# A nanobody against a Bacteroidota addiction module antitoxin

Our target is a protein from Bacteroidota described as an addiction module antitoxin, and our sequence may be just one domain of it. The site is mostly a face of beta strands, bordered by helices and loops.

Here is the target: MMNEDDESQEFLYTIIPTSIYKKELKKYKKQPKKFDKIEKIVQILMEKGSEGIPFDRYPHLLTGNYKGCMECHIEPDLLLIWKQYEEEKLIILNRVGTHSELFN

And here is the starting nanobody: QVQLQESGGGLVQPGGSLRLSCAASGSILGNQIKGWYRQAPGKQREPVAISLSEGDIFYAEPVKGRFTISRDNAQNKVYLQMNSLKPEDTAVYYCWLDDIRLSSSSWGQGTQVTVSS

Co-folded model of the target and the binder:
């Protein structure tokens, strides 16, 4: 039986993917290992936000066109870019892809 | 900073409709994220409807199909059309806007919506 008072607390943040994120994610749905890694990081974001991302994934703030967004490495050349609104308890998933796809 | 002022709240019977309006003191642009939150007594503030940059729209599951967010950039307004209202929709509704370009966000003062017979 599900604990009614803990359901909302298991997911601290509302996750909203952008249209471009959804489009980029589609190609990884055919690559189960990469897709699973992406989904695990997204689950951490939903439960704990940016603070939950392991240090070895190199979470950090971006500048320029992505000012205010965070990035981490799902693999050495597979990145996730999001923006966290702490007061609003909102995370917007902006992009997922390789360095070349996201920055060139 | 953009200042936001909500209007259109009130008391309505179950099944009724209300249209919330949020007036902004500055321009509402397509590159801004904007929307509506609500907070019921004793609960955390939660998103209801969010219009993302480039026009993607998020609706919370309890309101899908009943609520519609829209905007009028010429009048600097954001709207929430609320149909088929239920007692569980009773809350203070807040307009919210984030200007990605300015790295700033704003909240309105809130407008009370009460759904009760």
């Amino acid at each position: 039986m599900m604990n009614e008072d803990d359901e909302s607390q298991e997911f601290l943040y509302t996750i909203i993917p952008t249209s471009i994120y959804k489009k980029e994610l589609k190609k990884y749905k055919k690559q189960p290992k990469k897709f699973d890694k992406i989904e695990k990081i997204v689950q951490i974001l939903m439960e704990k936000g940016s603070e939950g991302i392991p240090f070895d994934r190199y979470p950090h703030l971006l500048t320029g066109n992505y000012k205010g967004c965070m990035e981490c490495h799902i693999e050495p050349d597979l990145l996730l870019i999001w923006k966290q609104y702490e007061e609003e308890k909102l995370i917007i998933l902006n992009r997922v892809g390789t360095h070349s796809e996201l920055f060139n | 900073q953009v200042q936001l002022q909500e209007s259109g709240g009130g008391l309505v019977q179950p099944g009724g409709s209300l249209r919330l309006s949020c007036a902004a003191s500055g321009s509402i642009l397509g590159n801004q994220i904007k929307g509506w939150y609500r907070q019921a007594p004793g609960k955390q503030r939660e998103p209801v409807a969010i219009s993302l940059s480039e026009g993607d729209i998020f609706y919370a599951e309890p309101v899908k199909g009943r609520f519609t967010i829209s905007r009028d950039n010429a009048q600097n307004k954001v709207y929430l059309q609320m149909n088929s209202l239920k007692p569980e929709d009773t809350a203070v509704y807040y307009c919210w806007l984030d200007d990605i370009r300015l790295s700033s966000s704003s909240w309105g003062q809130g407008t009370q919506v009460t759904v009760s017979s």

We number each chain sequentially, without an antibody numbering scheme. Nothing has been tested at the bench: all structures and binding effects are computed.

At the outset, the nanobody's CDR2 lies over target T14, I16, T18 and S19, while CDR1 meets I92 and CDR3 reaches K83, Y85, E88 and L90. Each trial swaps residues in the nanobody's best version so far, which we call the parent.

## CDR2 and CDR3

We begin with L52F, and the predicted interaction loses a great deal of strength against the parent. The leucine, in CDR2, rests on target I16 and T18. With phenylalanine there, the model cannot settle on a binding position, perhaps because a rigid ring fits poorly where a branched chain sat.

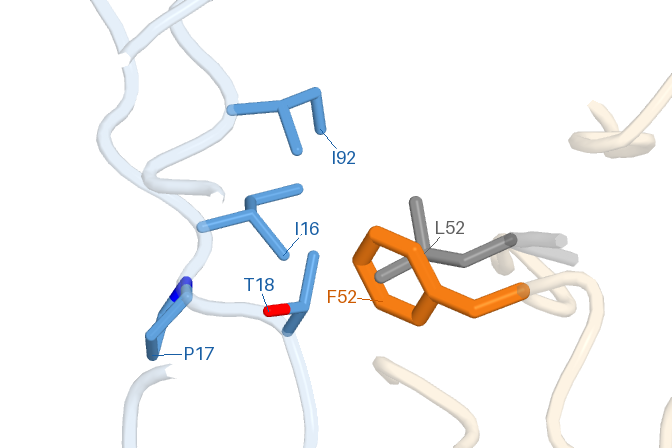
L52F near target I16, T18 and I92, with the old side chain gray, the new one orange and target residues blue. Only one of the repeated predictions is pictured each time, with dashes for its possible hydrogen bonds; the text counts only contacts that most of the models share.

The I100Y change seems to do nothing to predicted binding. This CDR3 isoleucine only grazes target Y85, and tyrosine finds no lasting partner, so little is lost or gained. We keep the parent.

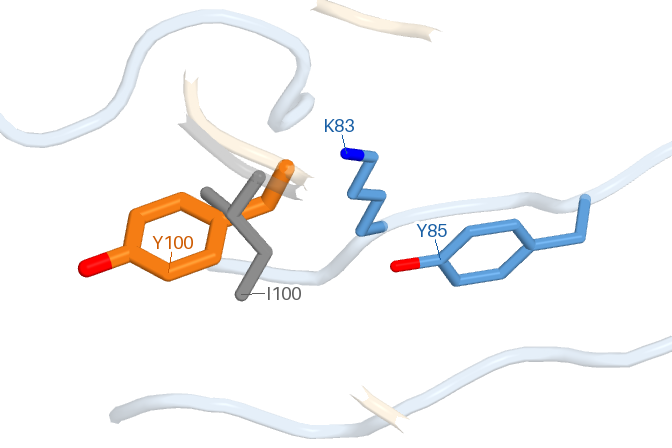
I100Y beside target K83 and Y85.

What L52F+S103H produces is weaker predicted binding. The leucine that covers target I16 and T18 is gone again, along with a CDR3 serine that brushes target K67. The drop is smaller than with L52F alone, but neither variant docks reliably, so we cannot say histidine adds a useful contact.

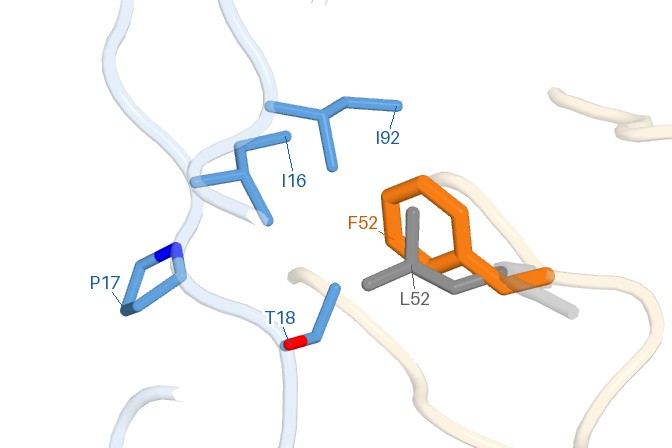
The L52F swap of this pair, near target I16, T18 and I92.

Our model estimates that D56E+D98W diminishes binding. In CDR2, D56 hydrogen bonds to the backbone and side chain of target S19. In CDR3, D98 forms a salt bridge with target K83 and a hydrogen bond to Y85. Glutamate lengthens one acid, and tryptophan replaces the other with uncharged bulk. The placement becomes uncertain, and either swap could be responsible.

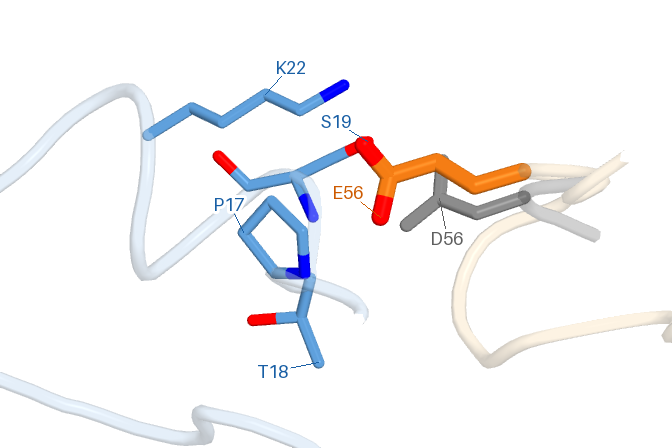
D56E near target T18, S19 and K22, with the variant laid onto the parent's pose.

## CDR1 and CDR2 on the strands

Now take I33Y, whose predicted interaction gains strength over the parent. This CDR1 position leans on target I92 both before and after. With the partner unchanged, the reason is not obvious, though a broad ring may cover that hydrophobic side chain better. This variant becomes the parent.

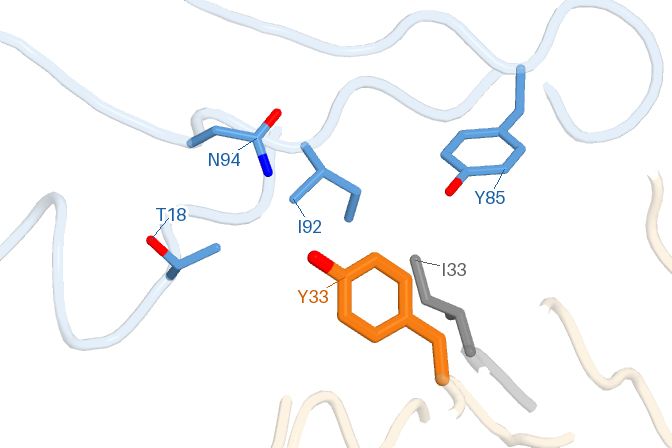
I33Y among target T18, Y85, I92 and N94.

The D56S change seems to leave predicted binding where it was. Serine keeps the hydrogen bond to the backbone of target S19 but gives up the packing and the bond to its side chain. Meanwhile, the nanobody's E54 starts bonding to both parts of S19, which may compensate. D56 stays.

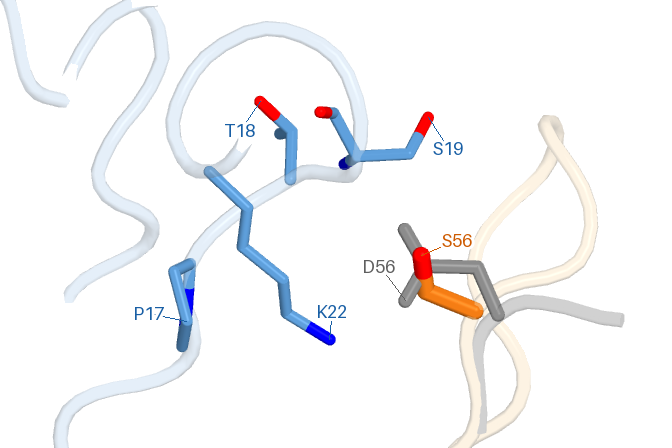
D56S near target T18, S19 and K22.

With K34V+F58W, what we get is tighter predicted binding. Position 34, in CDR1, has no persistent target contact as lysine or valine. Position 58, in CDR2, lies on target T14 and I16 with either ring, and tryptophan offers more surface. Framework W107 also picks up a hydrogen bond to target E87. We cannot divide the credit, and both swaps go forward.

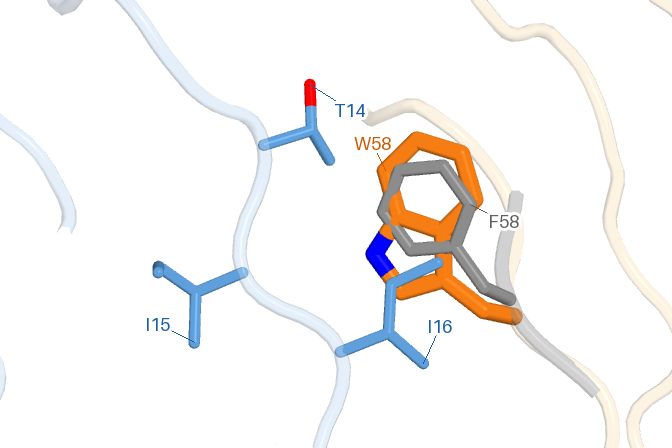
F58W over target T14, I15 and I16.

## CDR3 around Y85 and E88

Our model estimates that W96F+D98N diminishes binding sharply. In the parent, W96 spans target Y85, E88 and L90 and hydrogen bonds to E88. Phenylalanine lacks the ring NH and retains only the packing on E88. Asparagine at 98 still touches target Y85 but loses the hydrogen bond to it. Both losses may matter.

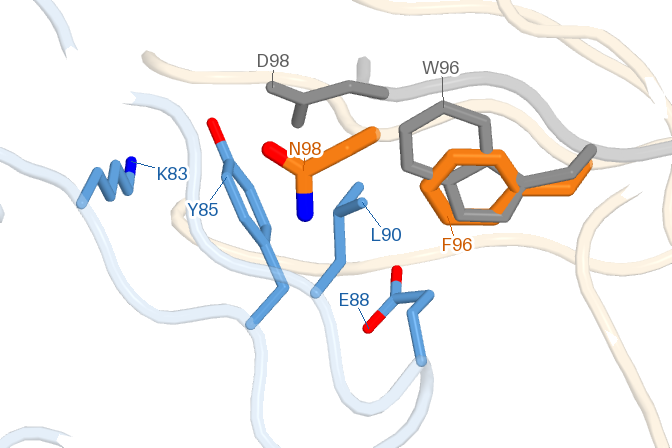
W96F+D98N facing target K83, Y85, E88 and L90.

For S105V, the predicted interaction comes out stronger than the parent's. This CDR3 position trades a hydrogen bond to target E88 for packing against the ring of Y85. Elsewhere, the nanobody's L52 reaches target I92 and its S103 bonds to K83, while its W107 lets go of E87. Nonpolar contact may be worth more here than the serine's bond. We adopt this as the parent.

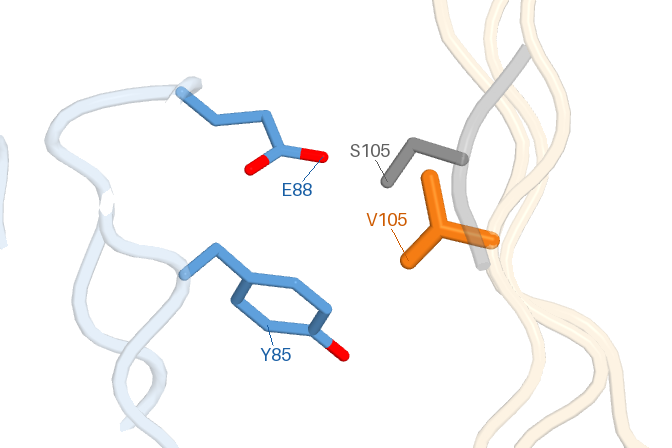
S105V beside target Y85 and E88.

Next door, the S104T change seems to make no difference to predicted binding. Neither serine nor threonine engages the target consistently, so the added methyl group apparently has nothing to work on. We stay with serine.

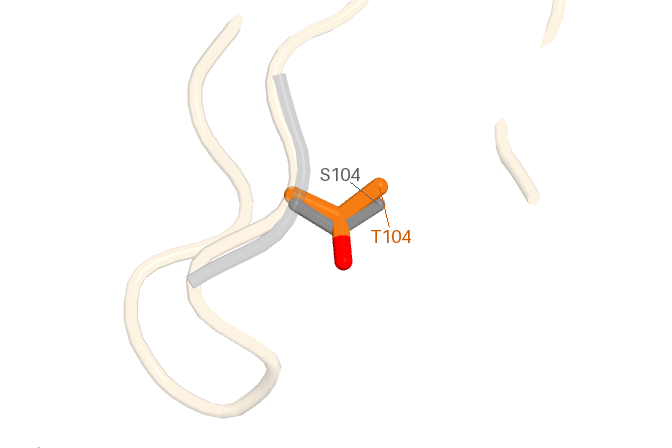
S104T, with no target residue near enough to draw.

What W96M+V105M produces is much weaker predicted binding. Both original residues press on target Y85, and the tryptophan also holds E88 and L90. Methionine is hydrophobic but flexible, and cannot supply the tryptophan's hydrogen bond. No dependable complex emerges, which suggests that greasiness alone is insufficient here.

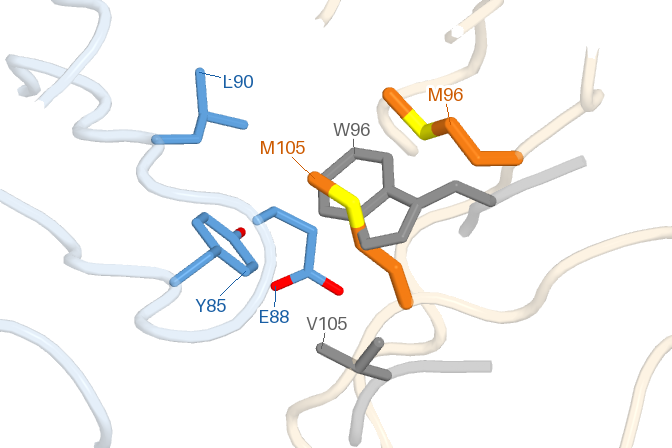
W96M+V105M near target Y85, E88 and L90.

## The I16 patch and the K67 loop

Our model estimates that I50Y reduces binding. This CDR2 isoleucine sits against target I16, and tyrosine keeps that contact while extending to L90. So touching more residues need not help. The contacts do not explain the loss, though the ring may be an awkward fit.

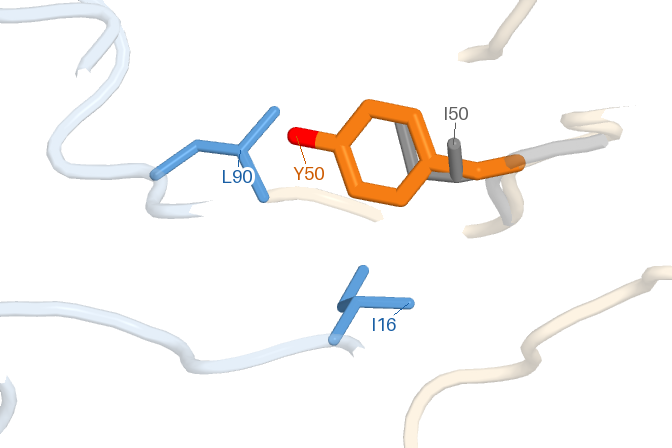
I50Y next to target I16 and L90.

With S103Y, the predicted interaction loses strength against the parent. Serine now lies against target K67 and hydrogen bonds to K83. Tyrosine keeps only the K67 contact, probably because its hydroxyl sits too far out to take over the bond.

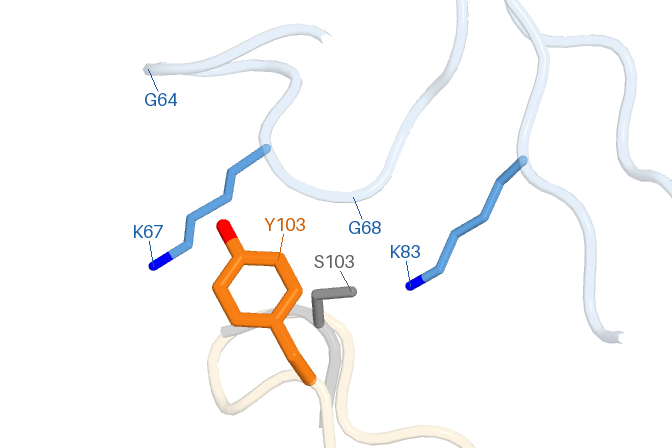
S103Y among target G64, K67, G68 and K83.

The L102Q change seems to have no effect on predicted binding. Leucine and glutamine both just skim target K67, so this CDR3 position looks peripheral enough to accept a polar residue. The parent is unchanged.

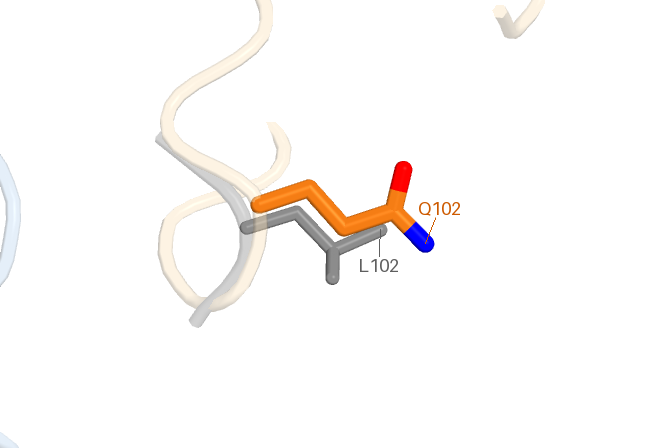
L102Q, with no target residue within drawing distance.

What D56A+D98W gives us is far weaker predicted binding. Alanine has no side-chain group to bond with target S19, and tryptophan cannot form a salt bridge with target K83. The model finds no convincing arrangement. This pair costs more than D56E+D98W did, but the parents differ, so we cannot simply blame alanine.

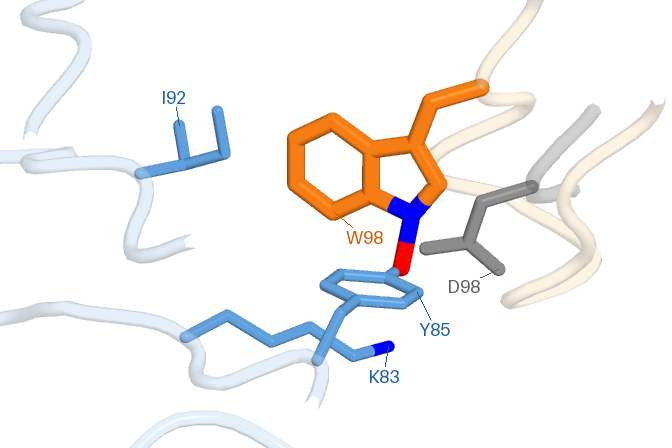
D98W near target K83, Y85 and I92.

Our model estimates that L102E+S103K lowers binding. Glutamate at 102 loses the faint touch on target K67 and forms no lasting salt bridge. Lysine at 103 shifts to target G68, giving up the serine's contacts with K67 and K83. A positive charge near those lysines may be unwelcome, although the swaps are not separated.

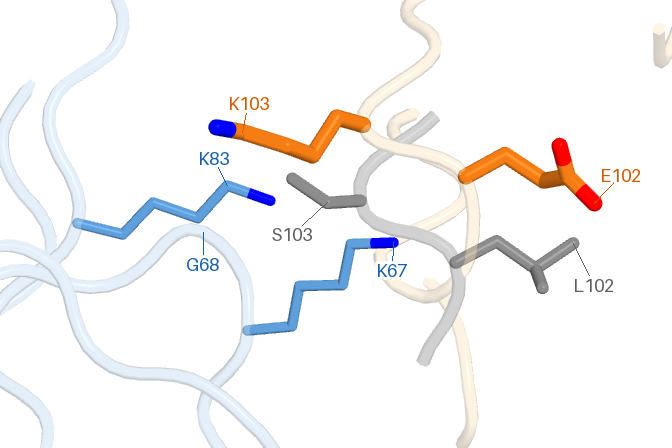
L102E+S103K near target K67, G68 and K83.

## Contacts with I92 and K83

For L52V+D98Y, the predicted interaction falls far below the parent's. Valine shortens the side chain spanning target I16, T18 and I92, while tyrosine removes the charge paired with target K83. The complex is too uncertain for us to read new contacts or tell the effects apart.

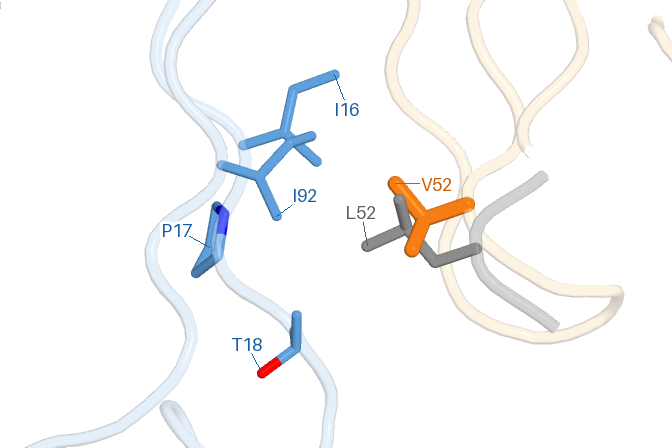
L52V facing target I16, T18 and I92.

The L52S change seems to hurt predicted binding badly. Small, polar serine loses steady contact with target I16, T18 and I92. The parent's hydrogen bonds from nanobody Y33 to target N94 and from nanobody S103 to target K83 also disappear. Since phenylalanine fares poorly too, we infer that this spot needs leucine's size and shape as well as its hydrophobicity.

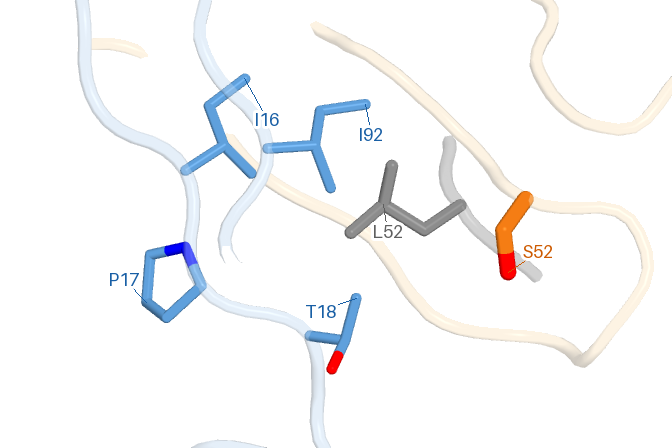
L52S facing target I16, T18 and I92.

What D98Y+L102W produces is much weaker predicted binding. Tyrosine still lies against target Y85 but no longer bonds to it, and the salt bridge with K83 becomes a neutral hydrogen bond. Tryptophan at 102 finds no stable contact. The nanobody also loses its Y33 bond to target N94, its S103 bond to K83 and its W96 packing on Y85. The missing charge is a plausible cause, but the bulk at 102 could contribute.

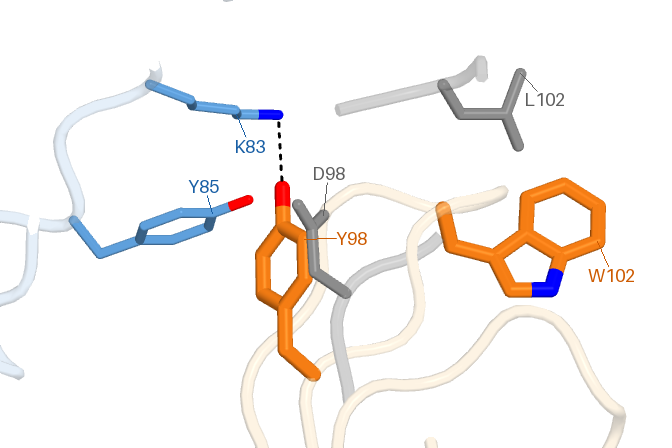
D98Y+L102W near target K83 and Y85.

## What this target wants

The best design overall carries I33Y+K34V+F58W+S105V. It is predicted to bind far better than the starting nanobody, and its interface is modelled with confidence.

Here is its sequence: QVQLQESGGGLVQPGGSLRLSCAASGSILGNQYVGWYRQAPGKQREPVAISLSEGDIWYAEPVKGRFTISRDNAQNKVYLQMNSLKPEDTAVYYCWLDDIRLSSVSWGQGTQVTVSS

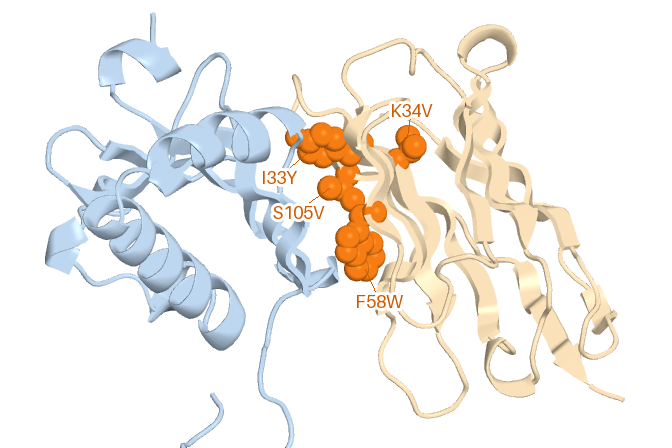
The final complex, with the target pale blue, the nanobody pale orange and the side chains that differ from the start as orange spheres.

On the strands, the predictions favor well-fitted hydrophobic side chains. That means nanobody L52 across target I16, T18 and I92, with I50 against I16 and V105 against Y85. They favor tyrosine at 33, which covers target I92 and, in the final design, bonds to N94. Tryptophan at 58 covers target T14 and I16, though its benefit appears only together with K34V. From the framework, Y37 and W107 meet target E88 and P47 meets T14, all untested by swaps.

Around that packing, the predictions favor specific polar partners: nanobody W96 for target E88, D98 for K83 and Y85, a small serine at 103 for K83, and a hydrogen-bonding residue at 56 for S19. Every variant replacing W96 or D98 does worse in the model, though each carries a second swap.

Finally, the predictions argue against rings at nanobody positions 50, 52 and 103, against shrinking L52, and against removing the charge at 98. Single swaps at 100, 102 and 104 change little, so the model favors concentrating on positions that already lie firmly against the target.